User: What is the target, and where is the binder meant to sit?

Expert: The target is the sporulation initiation inhibitor protein Soj from Bacteroidales. The site centers on a strand near its N-terminus and the loop that follows, and extends to neighboring strands and helices.

User: Here are the sequences of the target and a 71-residue minibinder.

Target: MSKAKVISVLNHKGGVGKTTTTINLGGALRQKGYKVLLIDLDGQANLTESLGFSAELPQTIYGAMKGEYDLPIYEHKDGLSVVPSCLDLSAVETELINEAGRELILAHLIKGQKEKFDYILIDCPPLAVAAHA

Starting binder: MTEEGREAFERILEKAEEAVENSDPELKKAYEAFKEEEEGKSVPPLSPEGEKLIAELLAEVLIGYARELNQ

Backbone model:
Amino acid sequence: MSKAKVISVLNHKGGVGKTTTTINLGGALRQKGYKVLLIDLDGQANLTESLGFSAELPQTIYGAMKGEYDLPIYEHKDGLSVVPSCLDLSAVETELINEAGRELILAHLIKGQKEKFDYILIDCPPLAVAAHA
Amino acid sequence: MTEEGREAFERILEKAEEAVENSDPELKKAYEAFKEEEEGKSVPPLSPEGEKLIAELLAEVLIGYARELNQ
Repeated sequence: MSKAKVISVLNHKGGVGKTTTTINLGGALRQKGYKVLLIDLDGQANLTESLGFSAELPQTIYGAMKGEYDLPIYEHKDGLSVVPSCLDLSAVETELINEAGRELILAHLIKGQKEKFDYILIDCPPLAVAAHA
Repeated sequence: MTEEGREAFERILEKAEEAVENSDPELKKAYEAFKEEEEGKSVPPLSPEGEKLIAELLAEVLIGYARELNQ
């Protein structure tokens, strides 16, 4: 039984291009018959909005990262599974200042999903946050 | 965001660059634009056709890579 391959889609500048790559790669893999999970980890929620999910979803990556529940997986048309984001995720990113802790939380949340999917694609926030005075 | 996922993406991009080197000029041009955007340069967005080419390239590369690791 193989574990899912986890890919963090990243670039220096976030935005529509990164999200488009994540969605299109996921779609191409799904069309080839693979089970695919998309995770929107970006505080701008571009992937979530591009896939047409409601702004009123009761559970998002935000609450899961805070430990309030397990990963909330929603089904999208075309057979893609999606963990949505929300605009409040920027506040979570600030609260989870420790990068290593944030990675551990996410790794824990994903652990059980690796047995259910062939590919897990993560739409990541931009790496750089300019230091402020 | 996970170390595993970041490393995998970097490896996929390396393999994609190798695959593109002798490919169709259209795919090579699309990949160069994709890489410039990934590197943070201010460039025009890819066309819908370019986005499809990149998605198929990355999917093919990723599947091949996963098969090598699952042997």

How are variants judged?

Expert: Each is compared with the parent, meaning the best design so far. All structures and effects on binding described here come from a predictive model, not from laboratory measurements.

User: What does G40Y do?

Expert: G40Y makes the design far less likely to bind, by the model. Binder G40 lies in a loop and grazes target H12 and K13. With tyrosine there, the binder cannot be placed reliably, so there are no new contacts to explain the loss.

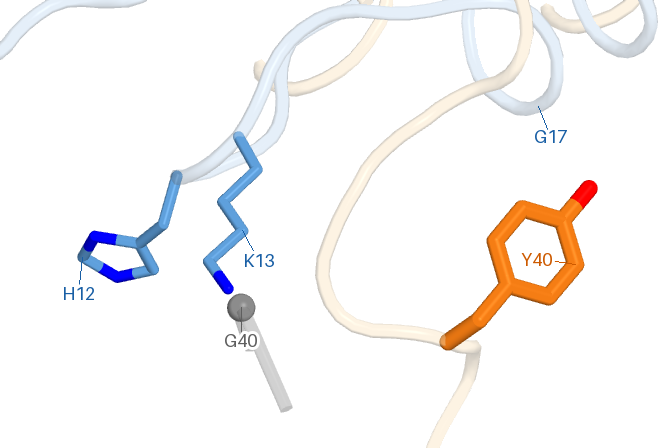
G40Y laid onto the parent's pose near target H12, K13 and G17, with the old residue in gray, the new one in orange and target residues in blue. Dashes in these pictures mark polar contacts in a single prediction; the discussion ignores those that don't recur across predictions.

User: What about E38N?

Expert: Predicted affinity is much lower with E38N. In the parent, E38 in the binder's second helix rests against target N11, while the variant has no dependable pose. Asparagine is shorter, uncharged and less comfortable in a helix, and any of these could matter.

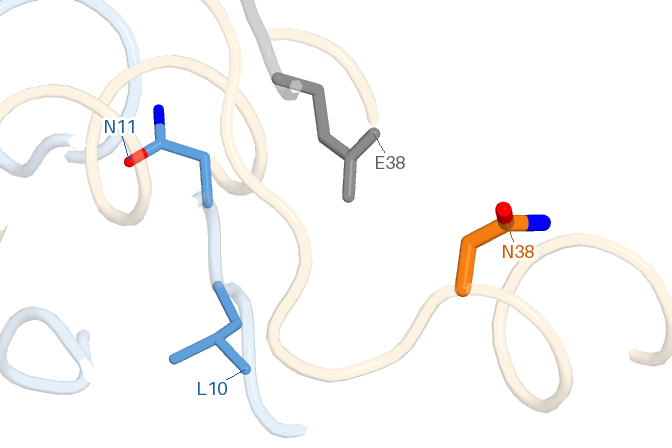
E38N laid onto the parent's pose, beside target L10 and N11.

User: And F34L?

Expert: F34L is expected to give a much weaker binder. F34, also in the second helix, packs against target T21, and with leucine the model finds no convincing placement. Both side chains are hydrophobic, so the size or flat shape of the ring may be what counts.

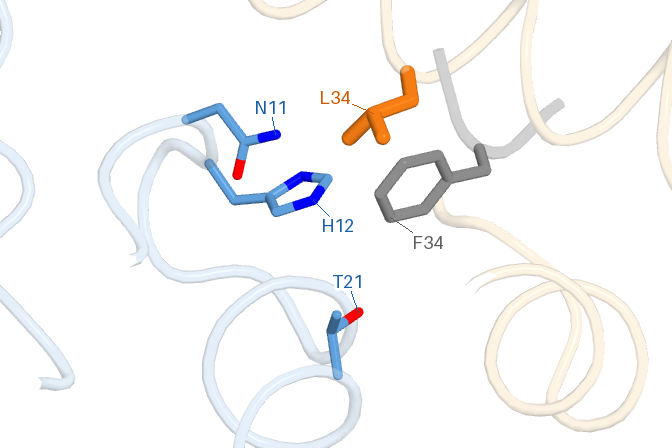
F34L with target N11, H12 and T21.

User: How does A8R fare?

Expert: A8R is predicted to be harmless, with no real gain, and is not kept. Alanine in the binder's first helix only brushes target V6 and I7, whereas arginine packs against I7. Meanwhile, binder E4 loses its salt bridge to target K114, and binder F9 loses contact with target L10, which may offset the added packing.

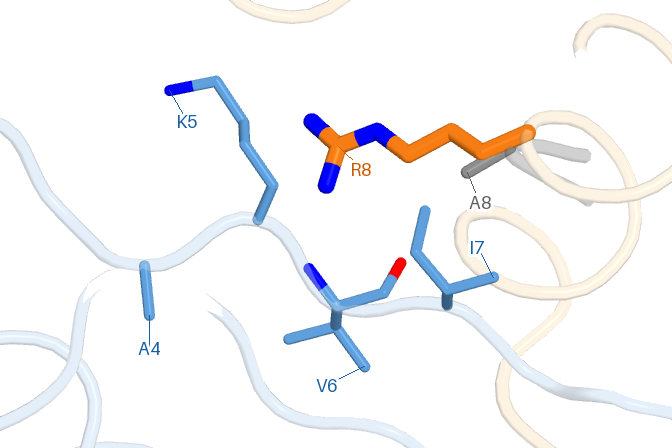
A8R alongside target A4, K5, V6 and I7.

User: What happens with F9W?

Expert: The modelled interface improves with F9W, and this variant becomes the parent. F9, in the first helix, lies along target I7, S8, V9 and L10. Tryptophan keeps that packing and adds a hydrogen bond to the backbone of L10. Its ring carries an NH donor that phenylalanine lacks, which probably suits a surface offering both hydrophobic side chains and exposed backbone.

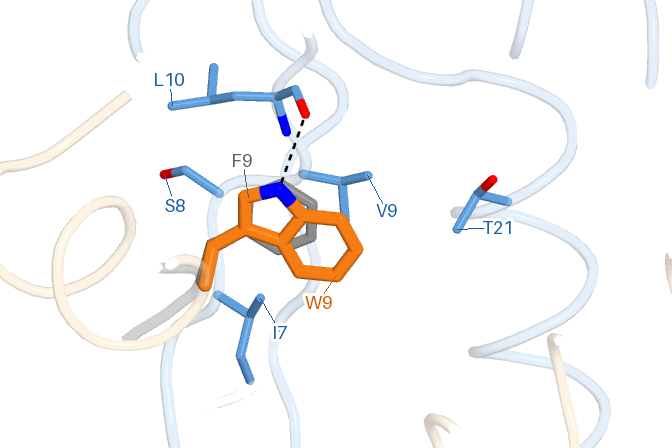
F9W with target I7, S8, V9, L10 and T21.

User: What about A8M/E38Q?

Expert: Predicted affinity is higher with A8M/E38Q, so both changes join F9W in the parent. Where binder A8 skimmed target V6 and I7, the longer methionine packs against K5 and I7. Binder E38 rested against target N11 and K18. Q38 instead hydrogen-bonds to the backbone of target L10, and its own backbone bonds to that of target H12.

Glutamine keeps glutamate's length while adding a hydrogen-bond donor, and that reach may distinguish it from the asparagine tried earlier. Because the two changes arrive together, neither can be given the credit alone.

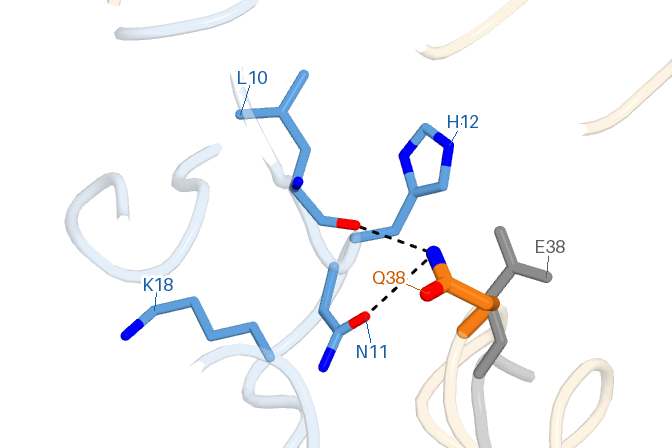
E38Q among target L10, N11, H12 and K18.

User: How does E4W/A66V compare?

Expert: E4W/A66V is predicted to be harmful. In the first helix, E4 touches target V6 and forms a salt bridge with K114. W4 trades these for hydrogen bonds with target S8 and E103 and packing against E103 and L106. In the third helix, V66 keeps alanine's contacts with target K5 and Y119.

Elsewhere, binder M1 loses target L10 and C124, and binder L69 loses target K5. The new contacts may come at the price of displacing the binder's N-terminus, although valine's share is unknown.

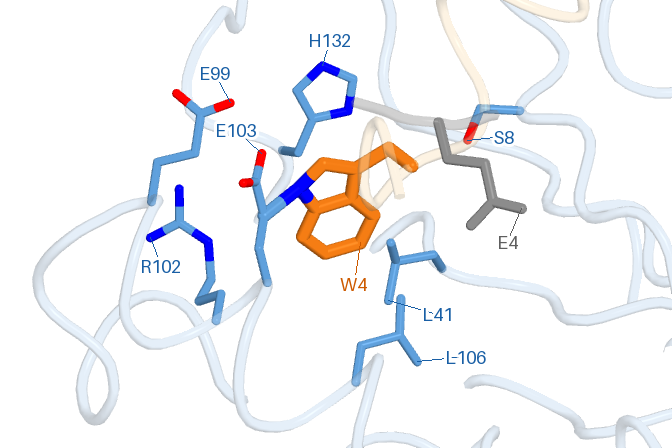
E4W with the parent laid onto the new pose, near target S8, L41, E103 and L106.

User: And E56L/L62V?

Expert: Predicted affinity is about the same with E56L/L62V, and the parent stays. Both positions are in the third helix. L56 gives up glutamate's salt bridge to target K32 and finds no lasting partner, but binder E60 picks up a bridge to that lysine, possibly compensating. V62 retains leucine's hydrophobic contacts with target I7, L29 and Y119 and also meets L25.

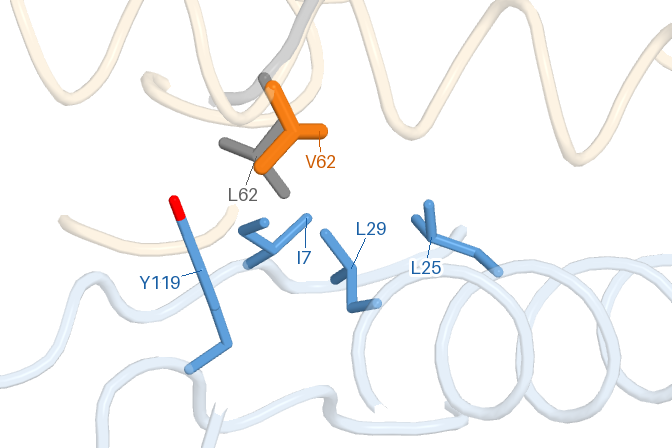
L62V among target I7, L25, L29 and Y119.

User: What does M1L/L62I do?

Expert: The modelled interface deteriorates sharply with M1L/L62I. At the binder's N-terminus, M1 packs against target L10 and C124, while leucine makes only glancing contact with S8, L41, E103, L106 and C124. Binder I62 keeps target I7 and Y119 but exchanges L29 for L25. Since valine was tolerated at position 62, losing the flexible, unbranched methionine is a plausible cause, but this pair does not isolate it.

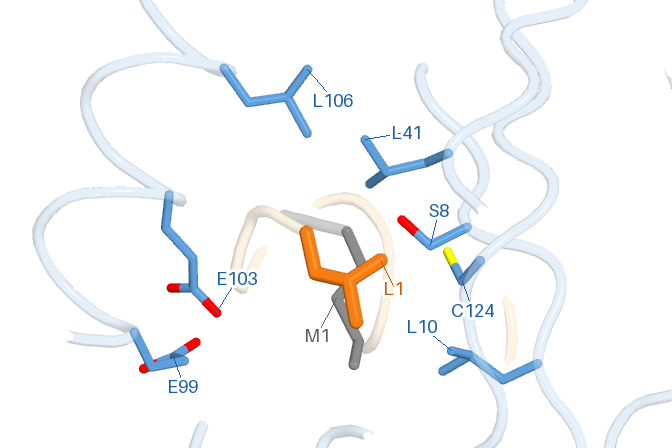
M1L near target S8, L10, L41, E103, L106 and C124.

User: What about T2K/N70Q?

Expert: T2K/N70Q is less likely to bind, by the model. Binder T2, just before the first helix, packs against target L106 and hydrogen-bonds through its backbone to S8. Lysine holds neither contact, and neighboring M1 loses target L10 and C124. In the third helix, N70's hydrogen bond to target K5 gives way to a faint touch between Q70 and target S2.

Binder G5 gains a backbone hydrogen bond with target V6, apparently too little to compensate. Both ends of the binder lose contacts, so either change could be responsible.

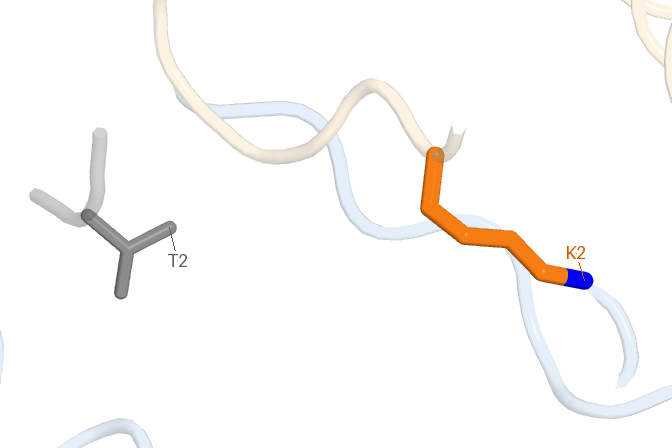
T2K with the parent laid onto the new pose and no target residue close enough to draw.

User: How does E4K fare?

Expert: E4K is expected to give a weaker binder. The packing against target V6 and the salt bridge to K114 both disappear, and lysine finds no stable replacement, although binder Q38 gains contact with target N11. A positive side chain cannot pair with K114 as glutamate does, which suggests that the negative charge is useful here.

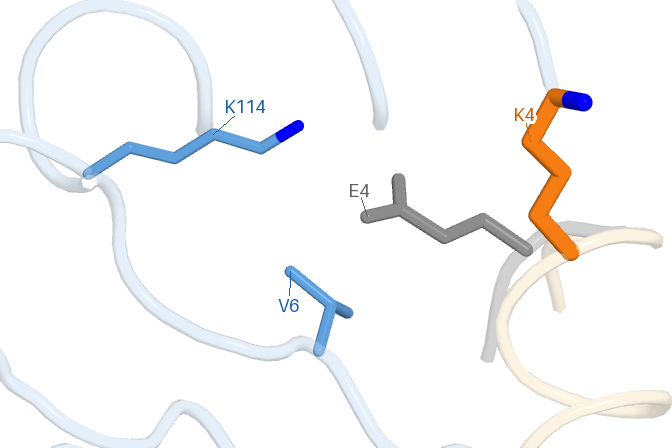
E4K with target V6 and K114.

User: And A55G?

Expert: A55G leaves predicted affinity essentially unchanged and is not carried forward. Alanine in the third helix sits against target N24, whereas glycine only skims N24, L25 and A28. Binder E56 also loses its bridge to target K32. New contacts may balance this: binder Q38 meets target N11, binder A59 meets target A28, and binder N70 hydrogen-bonds to target S2.

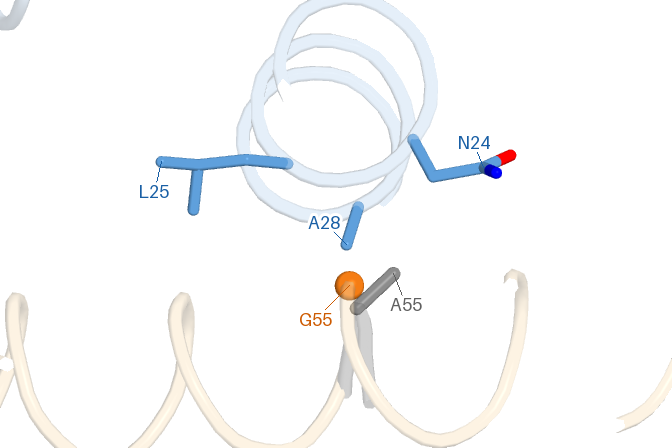
A55G beside target N24, L25 and A28.

User: What happens with L58M/R67Y?

Expert: L58M/R67Y is predicted to be very harmful. Both third-helix positions have little contact to begin with. L58 grazes target T21 and L25, and methionine grazes only L25. R67 brushes target Y34, and tyrosine has no consistent partner.

Further away, binder Q38 loses its bond to the target L10 backbone and binder L69 loses target K5, while binder E60 gains a bridge to target K32. These contacts do not readily explain so large a drop.

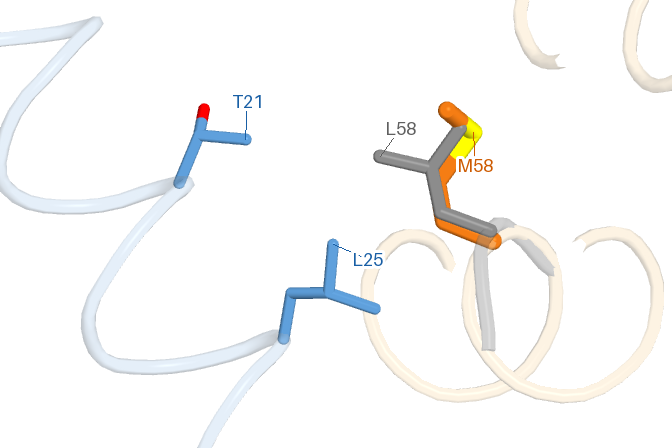
L58M with target T21 and L25.

User: What does I63V do?

Expert: I63V is about as likely to bind as the parent, by the model, and is not adopted. I63 in the third helix packs against target L29, K32 and Y34. The smaller valine keeps only Y34, and binder E56 loses its bridge to target K32. This part of the interface seems able to spare some contact.

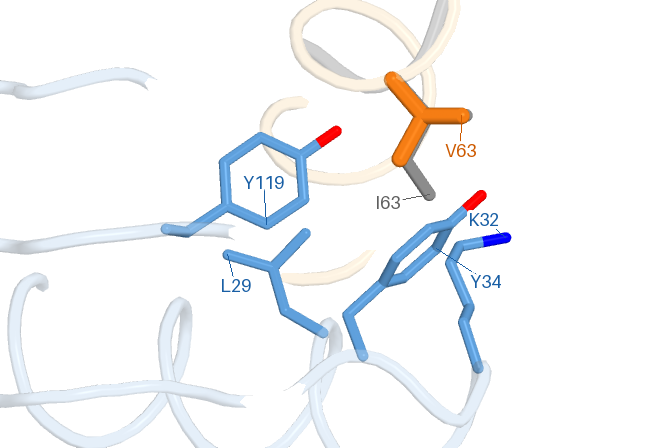
I63V near target L29, K32, Y34 and Y119.

User: What about G40Y on the current parent?

Expert: Here G40Y is predicted to be harmless, though it brings no gain and is not kept. Glycine and tyrosine both just brush target K13. Binder Q38 loses its bond to target L10, and binder E60 gains a bridge to target K32.

The same change was very damaging in the starting design. Perhaps the parent carrying A8M/F9W/E38Q is anchored well enough to absorb it, so a change's effect can depend on the sequence around it.

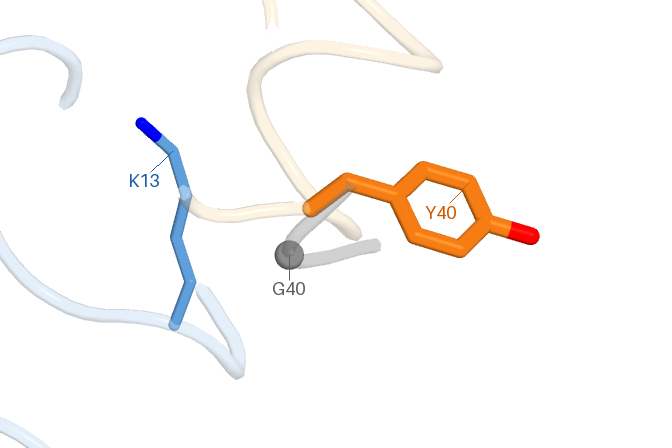
G40Y beside target K13.

User: And A66S?

Expert: A66S is expected to give a binder of similar strength, so the parent stands. Serine preserves alanine's packing against target K5 and Y119 and adds a hydrogen bond to Y119. That bond may only repay the cost of taking a hydroxyl group out of water.

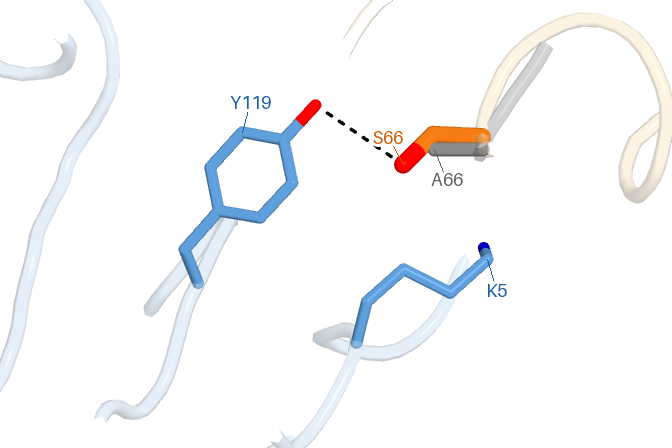
A66S with target K5 and Y119.

User: How does W9L/A66I fare?

Expert: Predicted affinity is far lower with W9L/A66I. Binder W9 spans target I7 through L10 and bonds to the L10 backbone, but leucine reaches only I7. Binder I66 keeps target K5 and loses Y119. In addition, binder M1 loses target L10 and C124, and binder Q38 loses its bond to L10. Removing the large ring plausibly loosens this whole region, though the bulkier residue at position 66 may contribute.

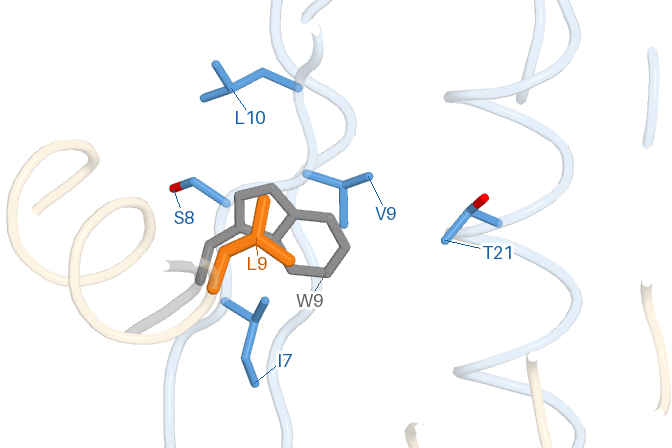
W9L with target I7, S8, V9, L10 and T21.

User: Which design is best overall?

Expert: The best carries A8M/F9W/E38Q. It is expected to be a much stronger binder than the starting design, and its interface is predicted with confidence.

Final binder: MTEEGREMWERILEKAEEAVENSDPELKKAYEAFKEEQEGKSVPPLSPEGEKLIAELLAEVLIGYARELNQ

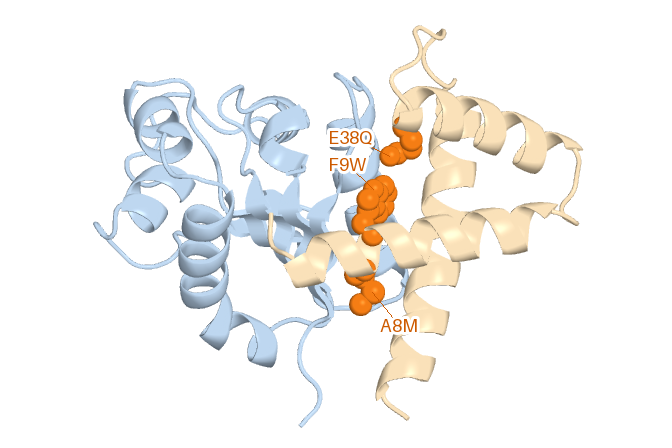
The whole final complex, with the target in pale blue, the binder in pale orange and the side chains changed by A8M/F9W/E38Q as orange spheres.

User: What does this target want from a binder?

Expert: The predictions favor covering the target from K5 to H12 with both packing and hydrogen bonds to its backbone. Tryptophan at binder position 9 has the clearest support. Methionine at 8 and glutamine at 38 are favored as a pair, supplying a long hydrophobic side chain and a long polar donor. The results also support keeping an acidic residue at 4, facing target K114, and the aromatic ring at 34. Binder M1 and T2 look worth preserving, though that evidence comes from paired changes.

The binder's third helix covers target I7, L29, Y34 and Y119 and appears more tolerant. Medium-sized hydrophobic side chains suit positions 62 and 63, small ones suit 66, and the salt bridge from E56 seems dispensable.

The predictions argue against lysine at 4, leucine at 34 and asparagine at 38, and against the pairs E4W/A66V, M1L/L62I, T2K/N70Q, L58M/R67Y and W9L/A66I. Each of those pairs loses contact with target L10, which suggests protecting the packing and hydrogen bonds around that residue before adding contacts elsewhere.